# Fitting a minibinder to an arginine phosphatase

A tyrosine sits on a loop of the low molecular weight protein arginine phosphatase from Sporosarcina, offering a partner both an aromatic ring and places to hydrogen-bond. This enzyme is our target, and the binder is a helical miniprotein of 94 residues.

Target sequence: MNICFICTGNTCRSPLAEGILKSKQLEGVSVRSAGLYATDGVLISNHSRYLLEKHGMPVTPTSRRFKDRDLAWADLILTMTVAHRDMLRIAVPNESNKILTLKEYVGAAEYDVQDPYGGNPEVYQQTFEELSDQIDVLARKLMGEQK

Starting binder: GLRDEFRRQMRRARRFLRRTFDDEEQRDQGLEMFEFFLRRAMRQFRDDDDDDDDDDDDDDEDDEDGLDDEDAEELFERLFNNFPRFMREIRRRQ

The binder's helices 2 and 4 meet the target's loop residues Leu36 and Tyr37, along with a helical patch that includes Met87, Ile90 and Ala91. Charged target residues, among them Arg13, Asp68 and Asp115, lie around the edges.

Each round makes a mutation in the template, meaning the best design so far. All the structures and outcomes here come from computation, and none has been measured in a lab.

## Round 1: Phe86 to aspartate

Aspartate in place of Phe86 makes a poorer predicted binder. From helix 4, the phenylalanine rests against the target's Leu36, Ala83, His84 and Met87. With aspartate, the binder cannot be placed reliably on the target, probably because a small, charged group is ill suited to this largely nonpolar surface.

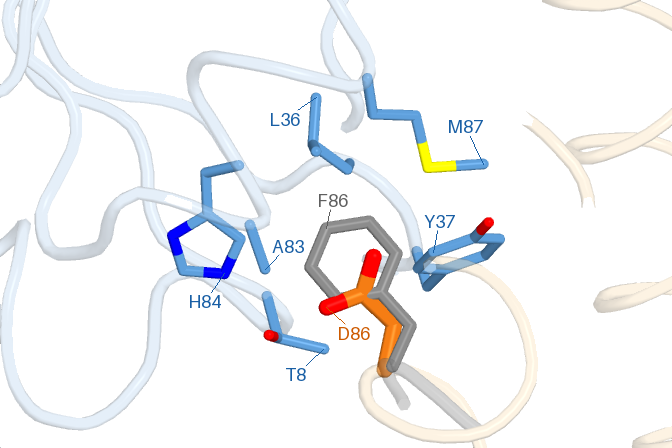
Aspartate (orange) in place of binder Phe86 (gray), with target residues including Leu36, His84 and Met87 in blue. In every panel, a dashed line is a polar contact in that particular model; some don't hold up in repeat predictions, and the text doesn't count them.

## Round 2: Arg19 to glutamate

Glutamate in place of Arg19 performs about the same in silico, so the template stays. Neither side chain keeps hold of the target from this helix 1 position, which may be why reversing the charge is tolerated. Some contacts shift elsewhere, to no net effect.

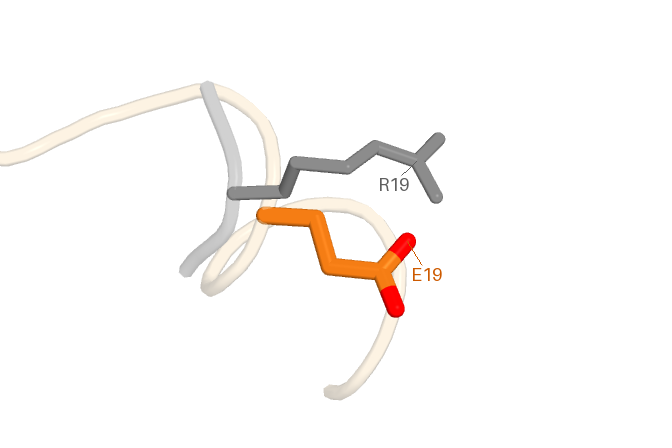
Glutamate in place of binder Arg19, with no target residue near enough to show.

## Round 3: Phe86 to tyrosine

With tyrosine in place of Phe86, the design underperforms in silico. The ring survives and only a hydroxyl is added, yet no dependable binding arrangement emerges. The space between the target's Leu36, His84 and Met87 may lack room for that hydroxyl, or a partner to make up for the water it would shed.

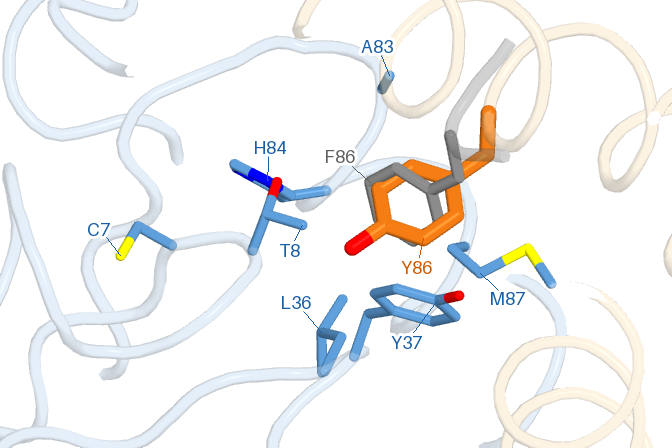
Tyrosine in place of binder Phe86, among target Thr8, Leu36, His84 and Met87.

## Round 4: Arg93 to glutamine

Glutamine in place of Arg93 leaves predicted binding essentially unchanged and is not kept. Near the end of helix 4, the arginine forms a salt bridge with target Asp115 and meets Tyr117 through packing and a backbone hydrogen bond, but it also lies near the target's positive Arg13. Glutamine retains only the packing on Tyr117. Losing an attraction and a repulsion together may roughly cancel out.

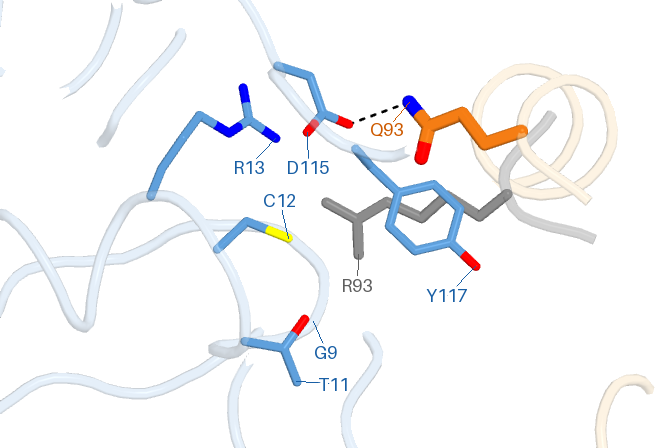
Glutamine in place of binder Arg93, near target Arg13, Asp115 and Tyr117.

## Round 5: Gln29 to tyrosine

Putting tyrosine in place of Gln29 gives a poorer predicted binder. The glutamine, on helix 2, lies against target Tyr37. Aromatic rings can stack well, but this complex is too uncertain to read contacts from. Perhaps a broad, rigid ring cannot settle against the loop as a flexible side chain can.

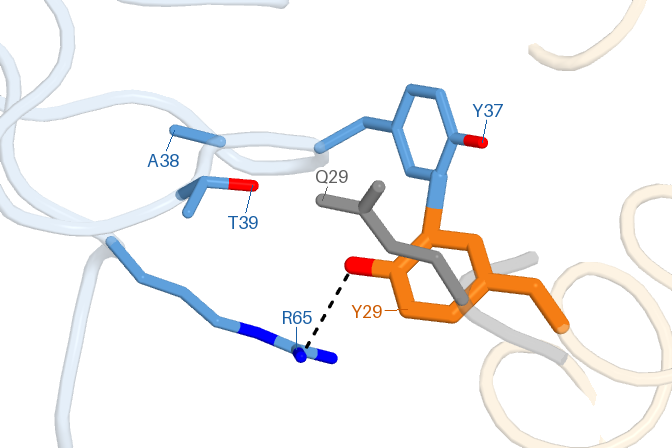
Tyrosine in place of binder Gln29, beside target Tyr37, Ala38, Thr39 and Arg65.

## Round 6: Phe37 to threonine

Threonine in place of Phe37 underperforms the template in silico. This helix 2 phenylalanine spans the target's loop and helical patch, touching Leu36, Met87, Leu88 and Ala91. The mutant finds no convincing position on the target, plausibly because threonine is too short and polar to fill that hydrophobic space.

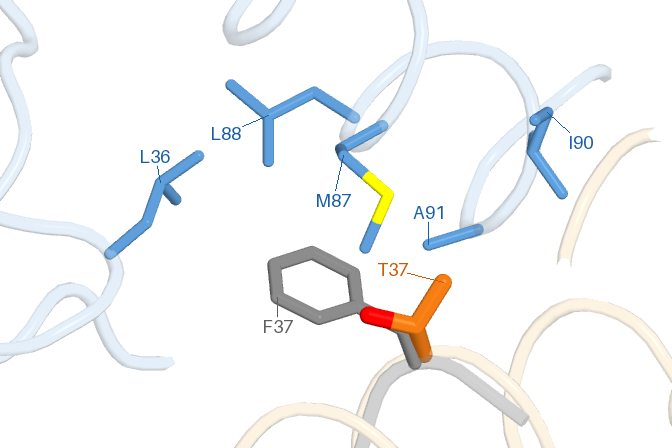
Threonine in place of binder Phe37, with target Leu36, Met87, Leu88 and Ala91.

## Round 7: Glu89 to aspartate

Aspartate in place of Glu89 comes out level in silico, and the template stands. The glutamate on helix 4 hydrogen-bonds to target Thr8 and pairs with Arg13, while sitting near the like-charged Asp115. Aspartate, a carbon shorter, holds none of these contacts. Relief from repulsion, or new contacts such as binder Arg85 against target Ala83, may offset the loss.

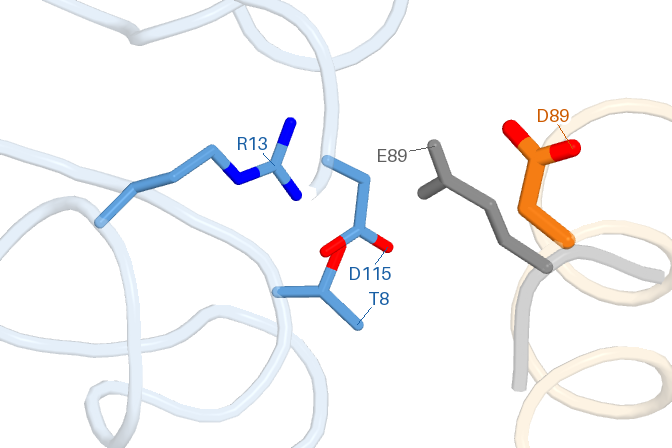
Aspartate in place of binder Glu89, near target Thr8, Arg13 and Asp115.

## Round 8: Met33 to valine

Valine in place of Met33 makes a better predicted binder, which becomes the template. Both side chains pack from helix 2 against the target's Leu36 and Tyr37, so the contacts alone do not explain the gain. Compact valine may fit with less flexibility to give up. Elsewhere, binder Arg93 loses both its salt bridge to target Asp115 and its close approach to Arg13.

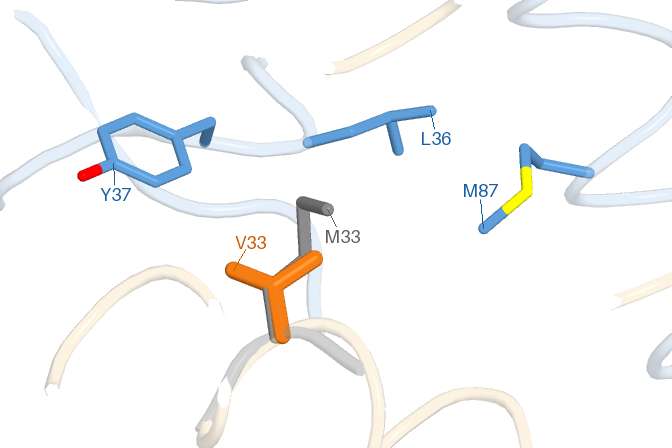
Valine in place of binder Met33, with target Leu36, Tyr37 and Met87.

## Round 9: Asp53 to glutamate

Glutamate in place of Asp53 makes no appreciable difference to predicted binding and is set aside. The position lies in the binder's long acidic stretch, and neither residue has a lasting contact with the target. Binder Arg93 regains its salt bridge to target Asp115, without evident benefit.

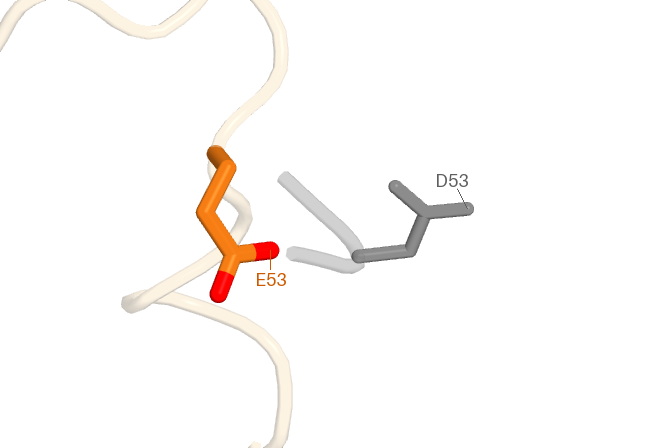
Glutamate in place of binder Asp53, with the old binder overlaid on the new pose and no target residue close by.

## Round 10: Phe86 to aspartate

Aspartate in place of Phe86, now alongside Val33, underperforms in silico. The template's ring touches target Leu36, Tyr37, His84 and Met87, whereas aspartate reaches only Tyr37, packing against it and forming a hydrogen bond. Binder Gln26 also loses its backbone hydrogen bond to that tyrosine. New polar contacts seem a poor exchange for the ring's broad nonpolar fit.

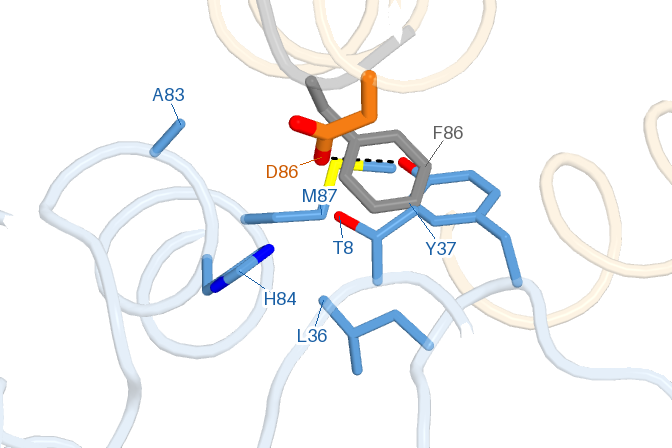
Aspartate in place of binder Phe86, among target Leu36, Tyr37, His84 and Met87.

## Round 11: Glu32 to aspartate

With aspartate in place of Glu32, the design is on a par with the template in silico, and glutamate stays. Shortening this helix 2 side chain breaks its salt bridge with target Arg65. That pair may be worth little, as is common where water competes, or the return of binder Arg93's bridge to target Asp115 may compensate.

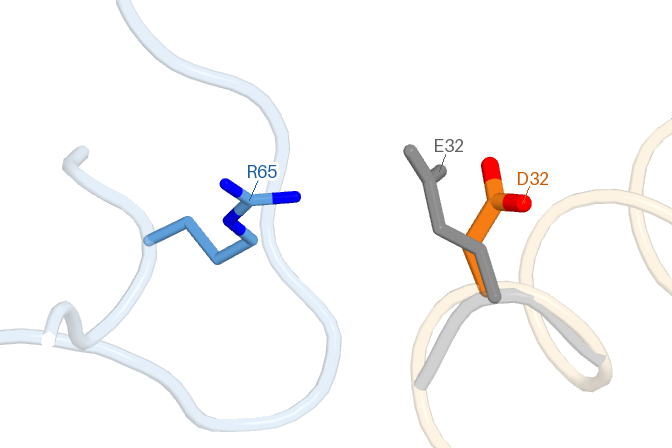
Aspartate in place of binder Glu32, opposite target Arg65.

## Round 12: Phe36 to histidine

Histidine in place of Phe36 yields a poorer predicted binder. The phenylalanine on helix 2 leans on target Phe66, while histidine finds no consistent partner. Although also aromatic, histidine is smaller and more polar, which probably makes it a worse match for this spot.

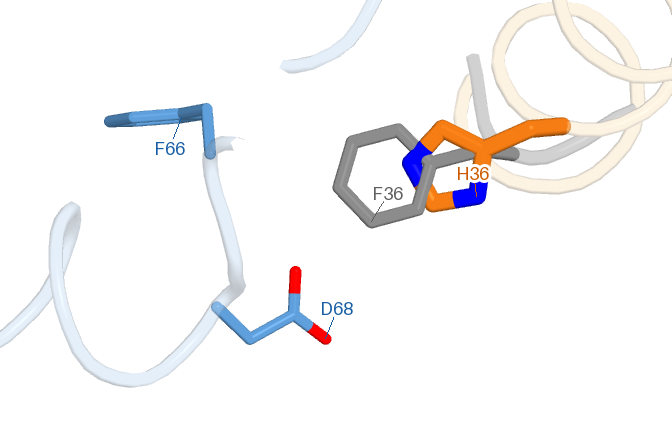
Histidine in place of binder Phe36, near target Phe66 and Asp68.

## Round 13: Met87 to tyrosine

Tyrosine in place of the binder's Met87 underperforms in silico. The methionine reaches from helix 4 to target Tyr37, and its replacement loses that contact without making another. A pliable chain can presumably follow the target's ring at an angle that a stiff aromatic group cannot adopt.

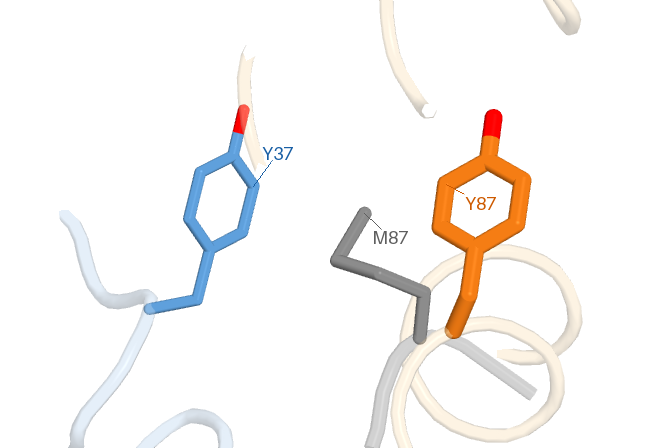
Tyrosine in place of binder Met87, with target Tyr37.

## Round 14: Gln29 to arginine

Arginine in place of Gln29 outperforms the template in silico and is carried forward with Val33. The glutamine packs on target Tyr37 and hydrogen-bonds to the backbone of Ala38. Arginine keeps the Tyr37 packing, hydrogen-bonds to target Thr39 instead, and touches Arg65 despite their shared charge. Binder Arg93 also returns to target Asp115 and Arg13. Taken with round 5, this suggests that the loop suits a long, flexible hydrogen-bond donor.

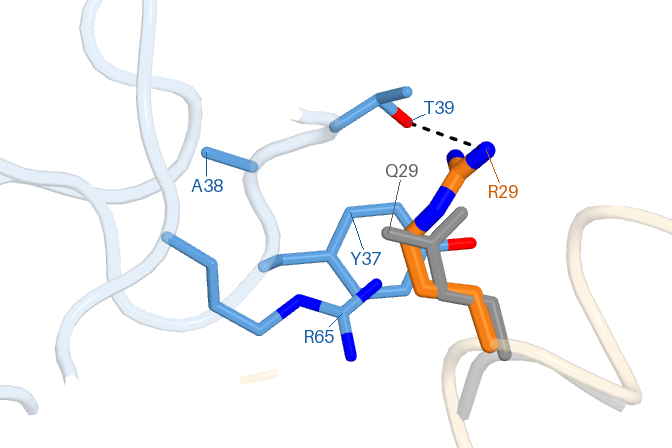
Arginine in place of binder Gln29, beside target Tyr37, Ala38, Thr39 and Arg65.

## Round 15: Asp53 to glutamate

On the updated template, glutamate in place of Asp53 is neither a better nor a poorer predicted binder, so it is dropped. As before, neither side chain engages the target, and an extra carbon with the same charge would be expected to matter little.

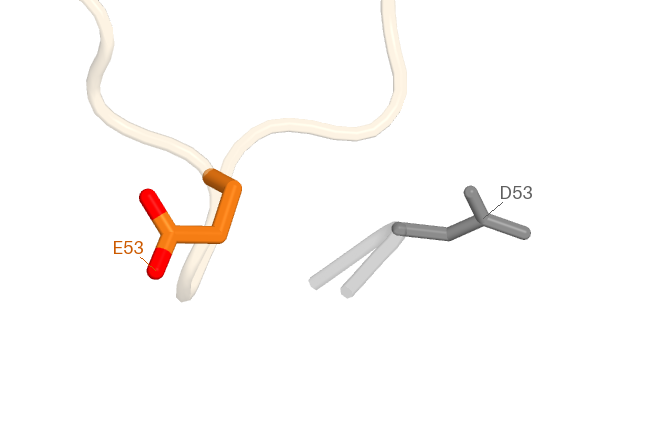
Glutamate in place of binder Asp53, with the old binder superimposed on the new pose and the target too distant to draw.

## Round 16: Asn82 to leucine

Leucine in place of Asn82 produces a poorer predicted binder. The asparagine, on helix 4, hydrogen-bonds to the backbone of target Ala83 and touches target Met87. Leucine packs against the target's Asp86, Met87 and Ile90 but cannot make that bond, and binder Arg85 loses its salt bridge to Asp86. The added packing apparently does not repay these polar losses.

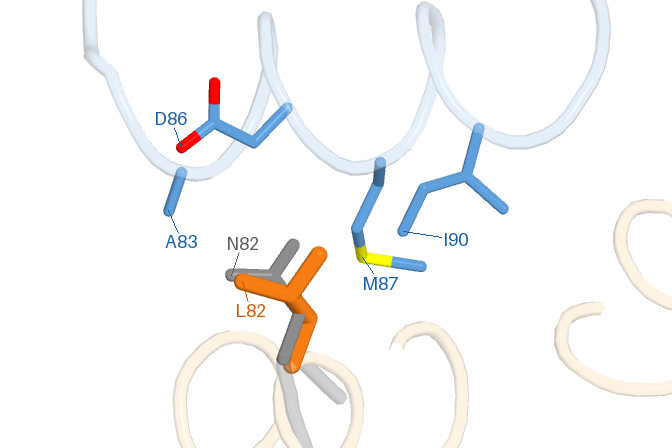
Leucine in place of binder Asn82, with target Ala83, Asp86, Met87 and Ile90.

## Round 17: Arg93 to isoleucine

With isoleucine in place of Arg93, the design underperforms by a wide margin in silico. The repulsion from target Arg13 goes, but so do the salt bridge to Asp115 and the packing on Tyr117. Binder Arg85 also parts from target Asp86. Glutamine kept the Tyr117 contact in round 4 and was tolerated, so reaching that ring may matter more than charge, although the templates differ.

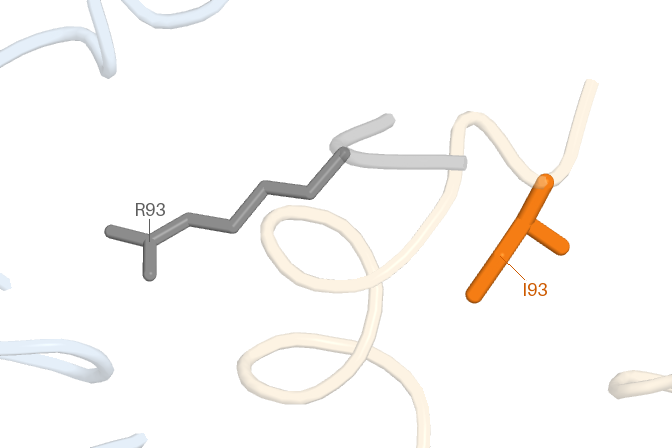
Isoleucine in place of binder Arg93, with the old binder laid over the new pose and no target residue within range.

## Round 18: Arg40 to leucine

Leucine in place of Arg40 makes a far better predicted binder and joins the template. The arginine on helix 2 forms a salt bridge with target Asp68 while lying against Ala91 and Val92. Leucine gives up the bridge and keeps the packing. Binder Ala41 and Leu79 now touch target Ala91, though binder Phe37 no longer does. A likely reading is that a wholly nonpolar side chain lets both helices settle more snugly around this alanine.

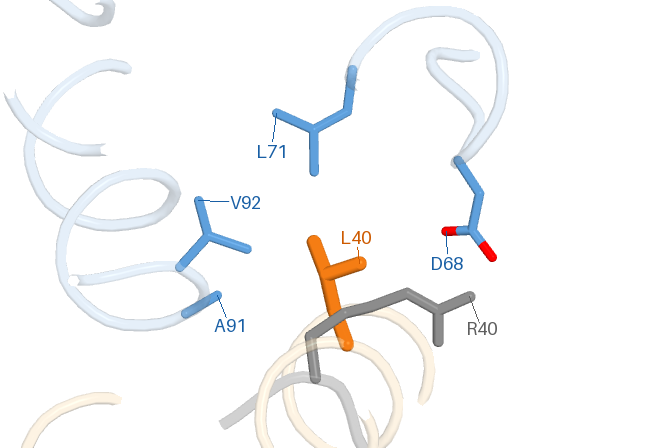
Leucine in place of binder Arg40, with target Asp68, Leu71, Ala91 and Val92.

## The resulting design

The best design carries Arg29, Val33 and Leu40. It far outperforms the starting binder in silico, and its interface is predicted with confidence.

Final binder: GLRDEFRRQMRRARRFLRRTFDDEEQRDRGLEVFEFFLRLAMRQFRDDDDDDDDDDDDDDEDDEDGLDDEDAEELFERLFNNFPRFMREIRRRQ

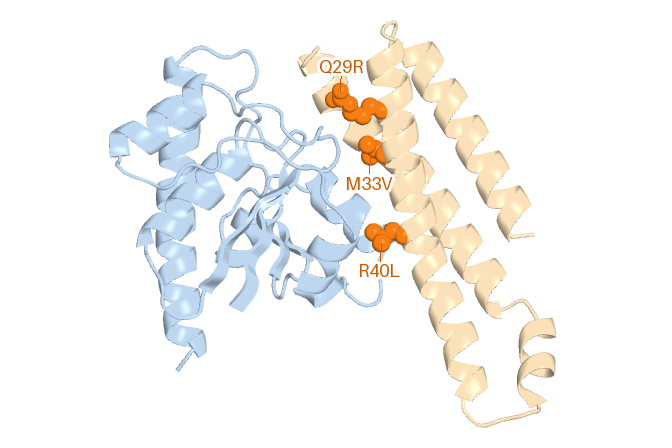
The whole final complex, with the target in pale blue, the binder in pale orange and the changed side chains Arg29, Val33 and Leu40 as orange spheres.

## What this target wants

The predictions favor a closely fitted hydrophobic center. Phenylalanines at binder positions 37 and 86 cover the target's Leu36 and Met87, and another at 36 meets target Phe66. At position 40, facing target Ala91 and Val92, leucine is strongly preferred to arginine; in the final model, target Asp68 has a salt-bridge partner in binder Arg43.

Around target Tyr37, the favored binder residues are a compact valine at 33, a flexible methionine at 87 and a long hydrogen-bond donor, arginine, at 29. Toward the edges, the models favor asparagine over leucine at binder position 82, and a long polar side chain at 93 that reaches target Tyr117. The salt bridges from binder Glu32 and Glu89 each appear dispensable, and positions 19 and 53 tolerate the mutations tried.

The changes to avoid, by these predictions, are polar replacements for the interface phenylalanines, tyrosine at binder positions 29 or 87, and a branched hydrophobic residue at 82 or 93.